# Designing an antibody against the chemotaxis protein CheW

The target, CheW from Alteromonadaceae: MLLFEVAGLTLAVPLTELGGIHQIETVNPLFGKPAWFKGVLLHRDEKYNVVDTAKWVMPEKALEKLAETTKYQYLIVLGESGWGLGCESLITTETLLPDEVKWRNVEASRPWLSGMVKKKMCALVNVPQFINMLNQGLSSND

The starting antibody Fv: VH: QVQLKESGPGLVAPSQSLSITCTVSGFSLKLDAVNWVRQPPGKGLEWLGMIIIFGDTNYNSALKSRLSISKDNSKSQVFLKMNSLHTDDTARYYCARLYGRSRYYWGQGTTLTVSS VL: DIQMTQSPASLSASVGETVTITCRASGNIGNRLAWYQQKQGKSPQLLVYYASKLKDGVPSRFSGSGSGTQYSLKINSLQPEDFGSYYCQHSDYYGSTFGGGTKLEIK

Modelled complex:
């Protein structure tokens, strides 16, 4: 698992679902996109759609308590989807045993969330479900 | 341009240790994954291990007791160390960068001969 | 560790023929599979990545297919420069495994 931070939240992505890690330099916004769509980034001739991860995952009331827009430094690429999650910092890599996670039912209201790590405030991302929701133009709040 | 170049001793005696250096350019060694692969003469490719962000490593389980991979981001270098060499370790050794989308960019390789 | 079973180990074919090489993974690898060509004395050269995406500059007579645990490389209308060794490879940010290789020889 790769652990990274967004607006005080710790998220984890399986290394088997990781598509790469890039430093964010320039993100080109597009008009007519949802608020969670940060823009497009070109890295070594590869085009990535950049997600404003805080806006995508957090309830609107939690976002209202944050100061200005979070400053994303790194792009966490989801599989081979062309989608990347903006994050503020990279924390560590860690091996998680199945019994260290409080797993969620896949039929729950947040299919992108596989579970929570018992010993940490860390959300384990279901990468295929996250990609599916992104492709549909949905966020966690839809 | 992405480039990787391996350099090593060429010839080493059995039971001694190998140290090979991979010097890289054209990508971020801090963020990107670098892999080590070998190919014995006339045989197939064998993955040895990798080093990723934070210096975390994973190894071919059959060889992990003898392998150590490390890096120095400031020098753009990745190091492969292998202990307790056998003549079976004679091979061409490559370093390779993993791109997303399951792609490797390969170095030229360096030949190691393990012989008395 | 994922195991990759590549077949056949060797293959003889004539120029103009179509051949297929297969790889089976011991578990679902989510299309994180590449195909390489290797000429004697040279580094492996990428042909196909993400199971089916052709690298720029590779002739269209090469194609990859498959999903889950079963993958194939097809070479239509063999040319003299296509003879050599072929390898499949699973890779991600956790590890990698190569297939045993296929030596493609002129009949």
């Amino acid at each position: 698992m790769l652990l990274f931070e967004v607006a005080g939240l710790t998220l984890a992505v399986p290394l088997t679902e990781l598509g790469g890690i890039h430093q964010i330099e320039t993100v080109n916004p597009l008009f007519g996109k949802p608020a969670w769509f940060k823009g497009v980034l070109l890295h070594r001739d590869e085009k990535y759609n950049v997600v404003d991860t805080a806006k995508w995952v957090m309830p609107e009331k939690a976002l209202e308590k944050l100061a200005e827009t979070t400053k994303y430094q790194y792009l966490i690429v989801l599989g081979e989807s062309g989608w990347g999650l903006g994050c503020e910092s990279l924390i560590t890599t860690e091996t998680l045993l199945p019994d260290e996670v409080k797993w969620r039912n896949v039929e729950a209201s947040r299919p992108w969330l596989s579970g929570m790590v018992k010993k940490k405030m860390c959300a384990l991302v279901n990468v295929p479900q996250f990609i599916n929701m992104l492709n549909q133009g949905l966020s966690s709040n839809d | 341009q992405v480039q990787l170049k391996e350099s090593g001793p060429g010839l080493v005696a059995p039971s001694q240790s190998l140290s090979i250096t991979c010097t890289v350019s054209g990508f971020s060694l801090k963020l990107d994954a670098v892999n080590w692969v070998r190919q014995p003469p006339g045989k197939g490719l064998e993955w040895l291990g990798m080093i990723i962000i934070f210096g975390d490593t994973n190894y071919n389980s059959a060889l992990k007791s003898r392998l150590s991979i490390s890096k120095d981001n400031s020098k753009s270098q990745v190091f492969l160390k292998m202990n307790s060499l056998h003549t079976d370790d004679t091979a061409r050794y490559y370093c390779a960068r993993l791109y997303g989308r399951s792609r490797y960019y390969w170095g030229q390789g360096t030949t190691l001969t393990v012989s008395s | 560790d994922i195991q990759m079973t590549q077949s056949p180990a060797s293959l003889s074919a004539s120029v103009g023929e179509t051949v297929t090489i297969t790889c089976r993974a011991s578990g679902n690898i989510g299309n994180r599979l590449a195909w390489y060509q290797q000429k004697q004395g040279k580094s492996p050269q990428l042909l196909v990545y993400y199971a089916s995406k052709l690298k720029d500059g590779v002739p269209s007579r090469f194609s990859g297919s498959g999903s889950g645990t079963q993958y194939s490389l097809k070479i239509n209308s063999l040319q003299p420069e296509d003879f050599g060794s072929y390898y499949c490879q699973h890779s991600d940010y956790y590890g990698s495994t190569f297939g045993g290789g296929t030596k493609l020889e002129i009949k």

H: and L: mark the antibody's heavy and light chains, each numbered sequentially, and residues without a prefix belong to the target. Every structure and binding change here was predicted by computation, not observed in an experiment.

The site combined the strands around G19–Q23 and L90–T93, a short helix at L15–E17, and the charged residues R44, E46 and E80. At the start, CDR-H2 lay against L15, I21 and L90–T93, CDR-H3 reached E46 and E80, and CDR-L3 covered L15, T16 and L18–G20.

## 1. H:D56->K + L:Y50->R

All told, this variant was predicted to bind more strongly than the starting design, and both edits were carried forward. In CDR-L2, L:Y50 had simply rested against E80, whereas arginine added a salt bridge, a plausible source of the gain. In CDR-H2, H:D56 had hydrogen-bonded to T93, which lysine only grazed. Meanwhile, H:R101 traded its salt bridge with E46 for one with E17.

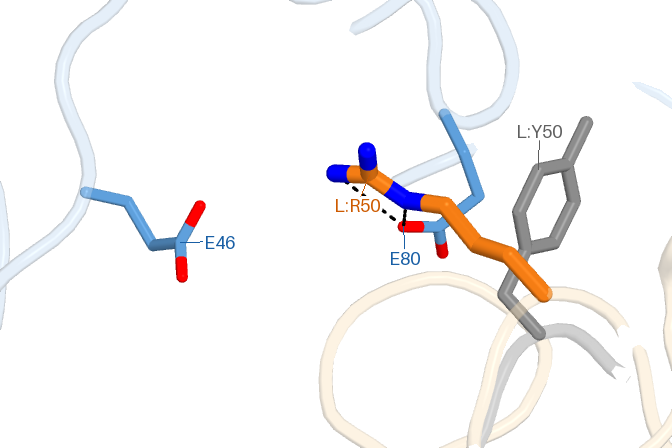
L:Y50->R near E46 and E80, with the old side chain gray, the new one orange and target residues blue. Here and below, any dashes link polar atoms that lie close in one sampled model; the description keeps to bonds found in a majority of the models.

## 2. H:I52->V + H:F54->P + H:Y99->T + L:Y93->V

This variant was likely to bind far less avidly than the best design so far. No reliable pose emerged, so its contacts were unknown. Previously, H:I52 had touched L15, H:F54 had covered L90–T92, H:Y99 had met E46, and L:Y93 had spanned L15 and L18–G20. Shrinking them all probably removed too much contact surface.

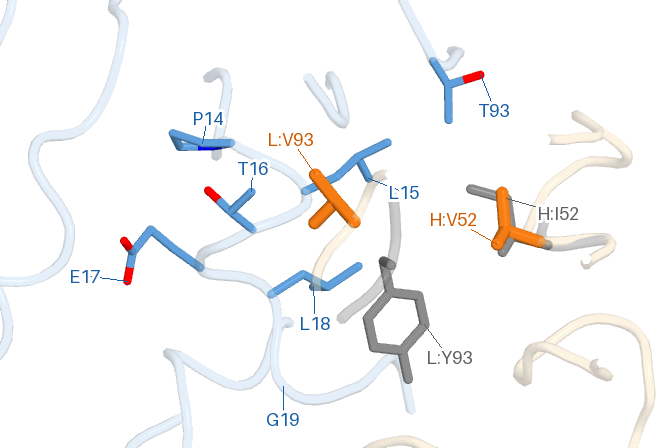
L:Y93->V and H:I52->V, laid onto the earlier pose near P14–G19 and T93.

## 3. H:K56->T + H:R101->F + H:Y104->F + L:R32->K

These edits yielded a binder predicted to grip more firmly, and it became the best design so far. Where lysine had hardly reached T93, H:T56 both nestled against it and hydrogen-bonded to it. In CDR-H3, H:F101 gave up arginine's bonds to T16 and E17 but laid its ring across E17, L18, G79 and E80, keeping the backbone hydrogen bond to E80.

In CDR-L1, L:K32 bonded to the T16 backbone, where arginine had only brushed that residue. H:104 stayed clear of the target. A closer fit may have outweighed the lost salt bridge, though no edit could be credited alone.

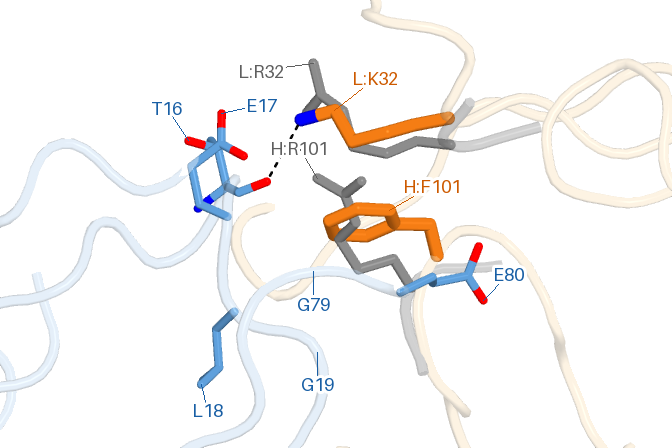
H:R101->F and L:R32->K beside T16–G19, G79 and E80.

## 4. L:N31->K + L:D92->N

With these edits, the modelled interaction was essentially undisturbed, and neither was kept. L:31 made no lasting contact as either residue. In CDR-L3, asparagine sat against T16 just as aspartate had, suggesting that this contact needed no negative charge. L:K32 gained a salt bridge with E17, without evident net benefit.

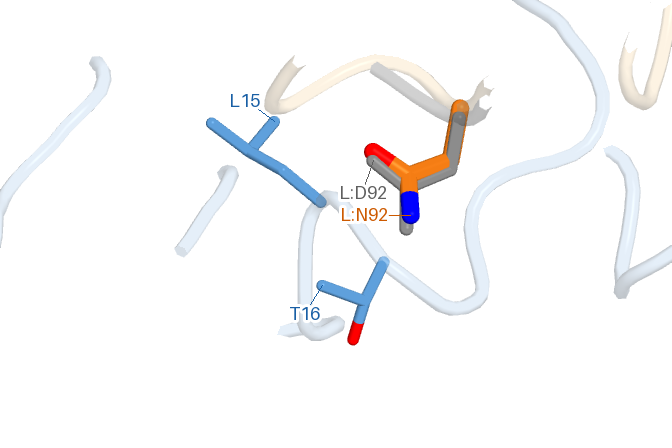
L:D92->N beside L15 and T16.

## 5. H:T56->I + H:F101->R + L:K32->R + L:R50->Y

For this combination, the predicted binding verdict was strongly unfavorable. H:I56 still touched T93 but had no hydroxyl to bond with it. H:R101 turned toward E46, abandoning E17, L18 and G79. L:R32 and L:Y50 lost the hydrogen bonds their predecessors had made to the backbones of T16 and E80, respectively. New salt bridges, from H:R101 to E46 and L:R32 to E17, apparently could not compensate.

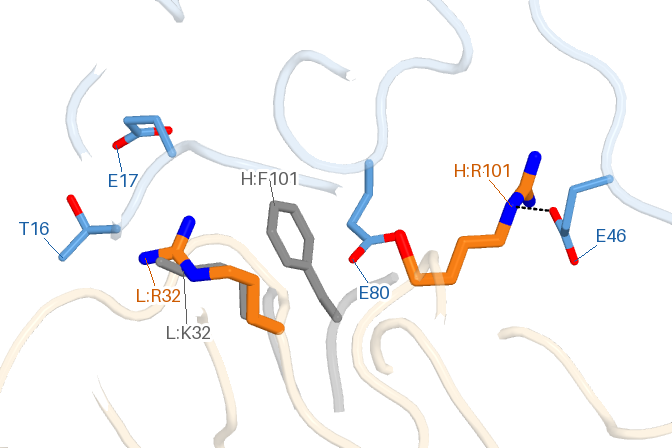
H:F101->R and L:K32->R near T16, E17, E46 and E80, with the old binder laid onto the new pose.

## 6. L:D92->N + L:Y93->F

With this pair, recognition of the target was expected to continue about unaltered, and the edits were left behind. L:N92 again touched T16, while phenylalanine at L:93 covered L15 and L18–G20 just as tyrosine had. The hydroxyl therefore seemed dispensable, with the ring supplying the contact.

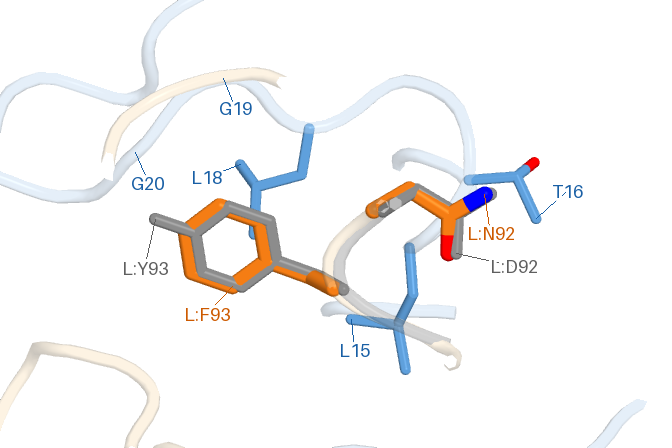
L:Y93->F and L:D92->N against L15, T16 and L18–G20.

## 7. H:F54->W + L:R50->K

Overall, this variant was computed to bind far more weakly than the best design so far. Tryptophan kept the contacts with L90–T92 and extended to L2 and T93, but its neighbors lost theirs: H:I53 with L90, and H:T56 its packing with T93. The larger ring may have crowded the loop. L:K50 reproduced arginine's contacts with E80, although its share of the loss could not be separated.

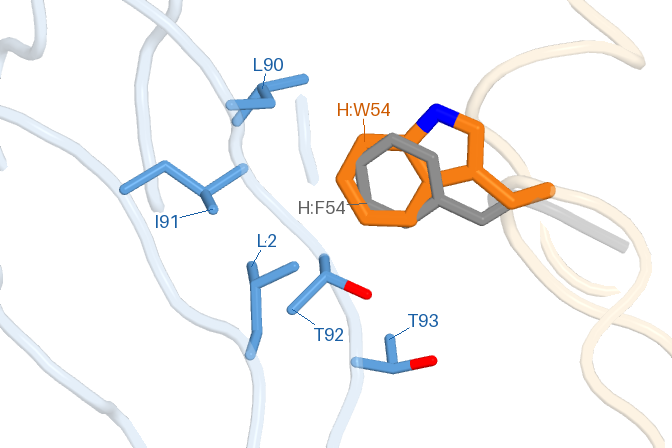
H:F54->W against L2 and L90–T93.

## 8. H:F54->G + H:F101->R + L:R50->Y + L:Y93->F

This variant was expected to bind much less avidly than the best design so far. Glycine at H:54 left no side chain to cover L90–T92. H:R101 formed a salt bridge with E80 but let go of E17, L18 and G79, while L:Y50 lost the bond to the E80 backbone. L:F93 kept its contacts and had been tolerated in variant 6, so the other edits were the likelier causes.

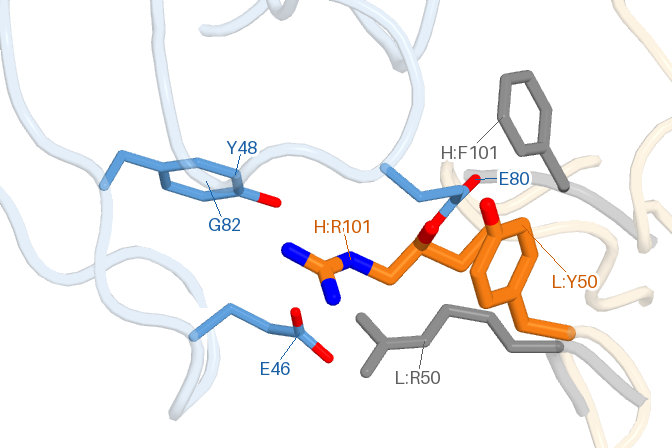
H:F101->R and L:R50->Y near E46, Y48, E80 and G82, with the old binder laid onto the new pose.

## 9. H:I53->T + H:F54->L + H:G100->D + H:F101->I

These edits produced a binder with a far looser predicted grip. The smaller, more polar H:T53 held I21 but lost L90, and H:L54 lost I91. H:I101 reached only G19 and G79, giving up the ring's contacts with E17, L18 and E80. H:D100 merely skimmed G19, and its negative charge may have been unwelcome near E80, which glycine had brushed.

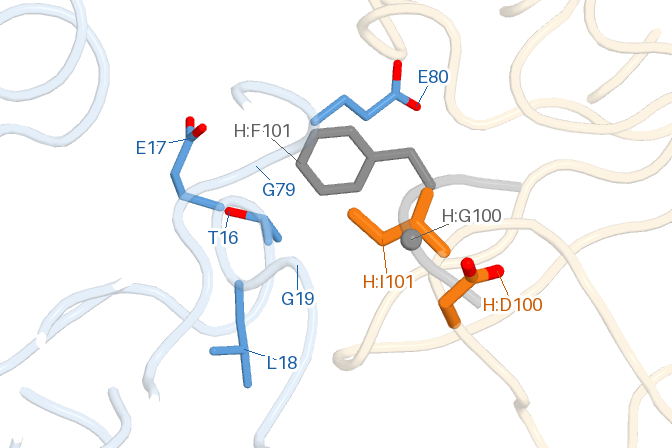
H:F101->I and H:G100->D near T16–G19, G79 and E80.

## 10. H:Y99->G + L:Y94->T

These edits left the computed interaction about as strong as before, and they were not adopted. Removing the H:Y99 side chain ended its contact with E46, while L:T94 touched L15 and T16 as tyrosine had. H:F101 lost some contacts, and H:S102 gained a hydrogen bond to E80. Neither tyrosine appeared essential.

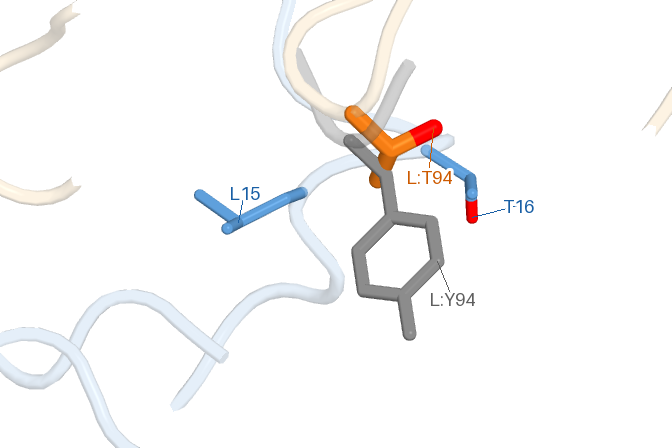
L:Y94->T beside L15 and T16.

## 11. H:G26->A + H:L31->Y + H:G100->R + L:Y93->S

Here the predicted verdict on binding was sharply unfavorable, and the complex could not be placed with confidence. In CDR-H1, the H:G26 backbone had bonded to R44, and H:L31 had fitted against I21, H22 and Y74. H:G100 had lain close to G19 and E80. Added bulk at these positions could have interfered, as could losing the L:Y93 ring over L15 and L18–G20.

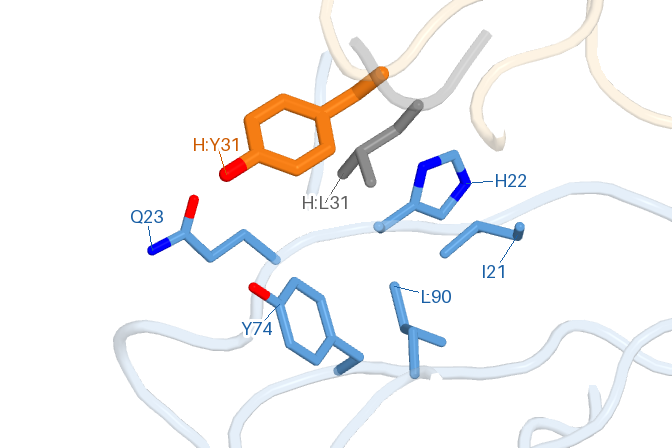
H:L31->Y, laid onto the earlier pose near I21–Q23, Y74 and L90.

## 12. H:G26->K + H:L31->I + H:F54->L + H:Y99->F

With these edits, recognition was predicted to deteriorate greatly. H:K26 lost the backbone bond to R44, perhaps because the loop relied on glycine's flexibility. H:F99 no longer touched E46, though variant 10 had tolerated that loss. H:I31 and H:L54 reached the same residues as their predecessors, so the contacts only partly explained so large a drop.

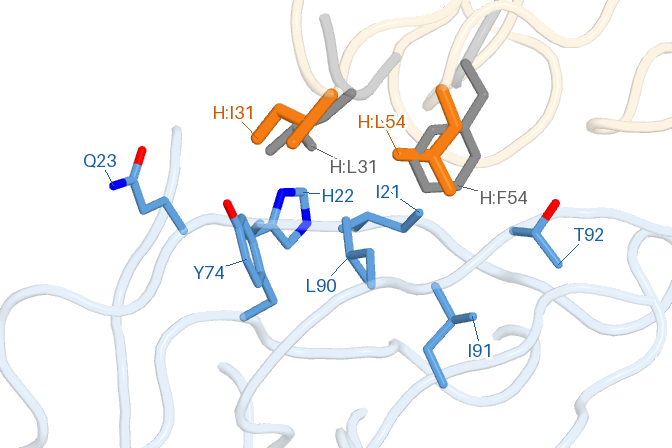
H:L31->I and H:F54->L against I21–Q23, Y74 and L90–T92.

## 13. H:G100->L + L:Y49->L

On balance, this variant was modelled to bind about as well as the best design so far, which stayed in place. H:L100 settled against G19 and E80, which glycine had only skirted, while framework residue L:49 lost its faint contact with E80. H:F101 and H:R103 also lost their bonds to E80. There seemed to be room for leucine at H:100, but no net reward.

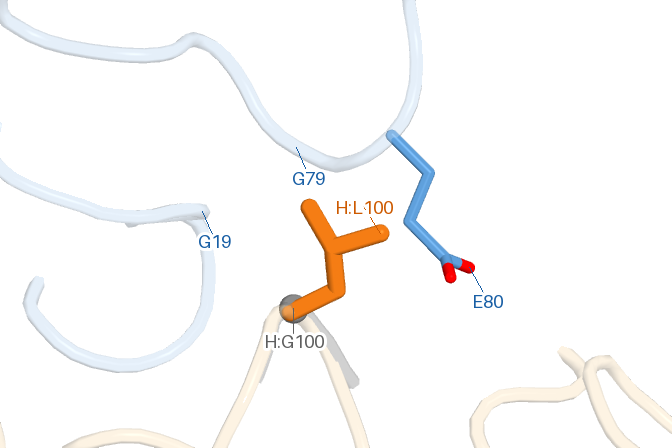
H:G100->L beside G19, G79 and E80.

## 14. H:F101->W + L:Y49->W

This variant was likely to bind about as avidly as the best design so far, and it was set aside. H:W101 covered much the same surface as phenylalanine and hydrogen-bonded to the L18 backbone. L:W49 made fuller contact with E80 than tyrosine had. Either aromatic ring appeared to suit H:101, with no clear gain from the extra contacts.

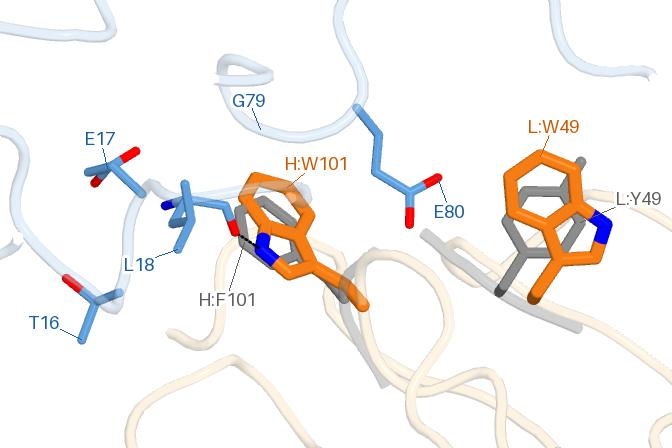
H:F101->W and L:Y49->W near T16–L18, G79 and E80.

## 15. H:G55->S + L:D92->N + L:G95->S + L:S96->A

These edits gave a binder predicted to hold the target more firmly, and all were carried forward. The contacts did not explain why. H:55, L:95 and L:96 had no steady contact before or after, and L:N92, which still touched T16, had already appeared in neutral variants.

H:F101 gained G19, but it and H:R103 lost their bonds to E80, and L:K32 lost its bond to T16. Replacing glycines may have steadied CDR-H2 and CDR-L3, though that remained a conjecture.

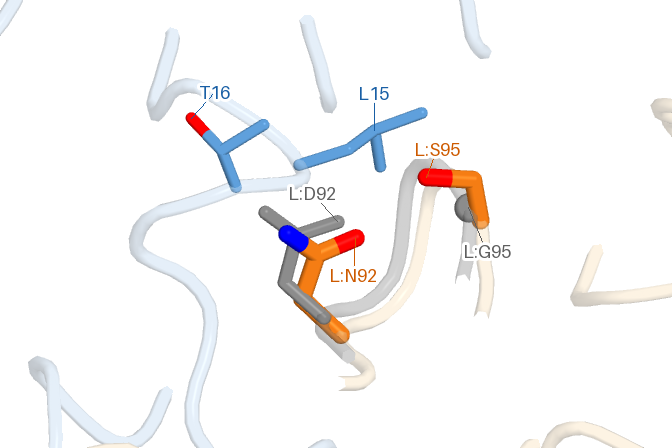
L:D92->N and L:G95->S near L15 and T16.

## 16. H:G26->S + H:T56->S + L:R50->K + L:N92->Y

These edits undermined the predicted interaction and were dropped. H:S26 lost the backbone bond to R44. H:S56 kept the hydrogen bond to T93 but lost the packing, presumably for lack of threonine's methyl group. Elsewhere, H:Y99 lost a hydrogen bond to Y48. L:K50 added a bond to the E80 backbone, and L:Y92 reached L15 as well as T16, but these gains apparently fell short.

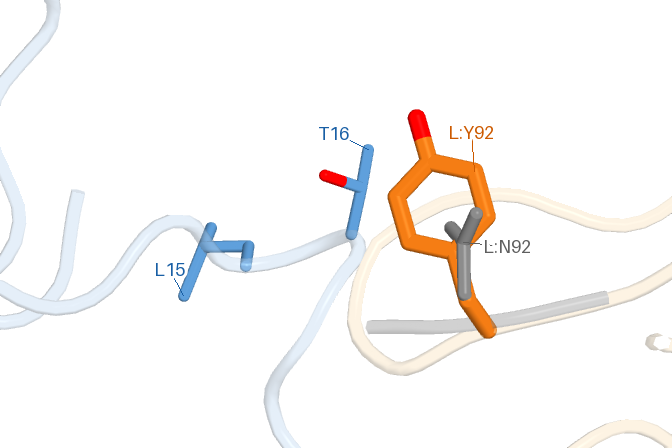
L:N92->Y beside L15 and T16.

## What this target wants from a binder

The best design overall was variant 15, built on variants 1 and 3. It had a confidently modelled interface and was predicted to bind far better than the start.

Its sequence: VH: QVQLKESGPGLVAPSQSLSITCTVSGFSLKLDAVNWVRQPPGKGLEWLGMIIIFSTTNYNSALKSRLSISKDNSKSQVFLKMNSLHTDDTARYYCARLYGFSRFYWGQGTTLTVSS VL: DIQMTQSPASLSASVGETVTITCRASGNIGNKLAWYQQKQGKSPQLLVYRASKLKDGVPSRFSGSGSGTQYSLKINSLQPEDFGSYYCQHSNYYSATFGGGTKLEIK

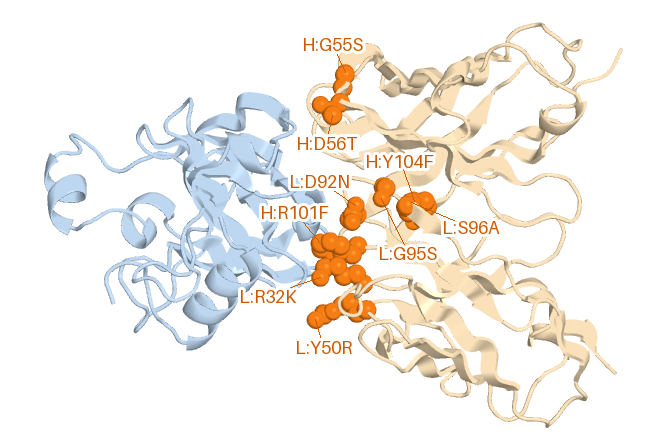
The whole final complex, with the target pale blue, the binder pale orange and side chains that differ from the start as orange spheres.

The predictions favored aromatic rings on three patches: phenylalanine at H:54 over L90–T92, phenylalanine or tryptophan at H:101 between E17 and E80, and tyrosine or phenylalanine at L:93 over L15, L18 and G20. Around them, H:L31, H:I52 and H:I53 supplied hydrophobic contact with I21, H22, Y74, L15 and L90.

Among polar contacts, they favored threonine at H:56 for T93, arginine at L:50 beside E80, and glycine at H:26, whose backbone bonded to R44. H:R103 paired with E46 in the final design. H:99, L:49, L:92 and L:94 appeared more forgiving.

The predictions argued against replacing H:F54 or H:G26, removing the ring at L:93, or trading the ring at H:101 for arginine or isoleucine. Since edits always came in groups, these preferences were inferences. Across the series, well-fitted side chains seemed a better guide to predicted binding than added salt bridges.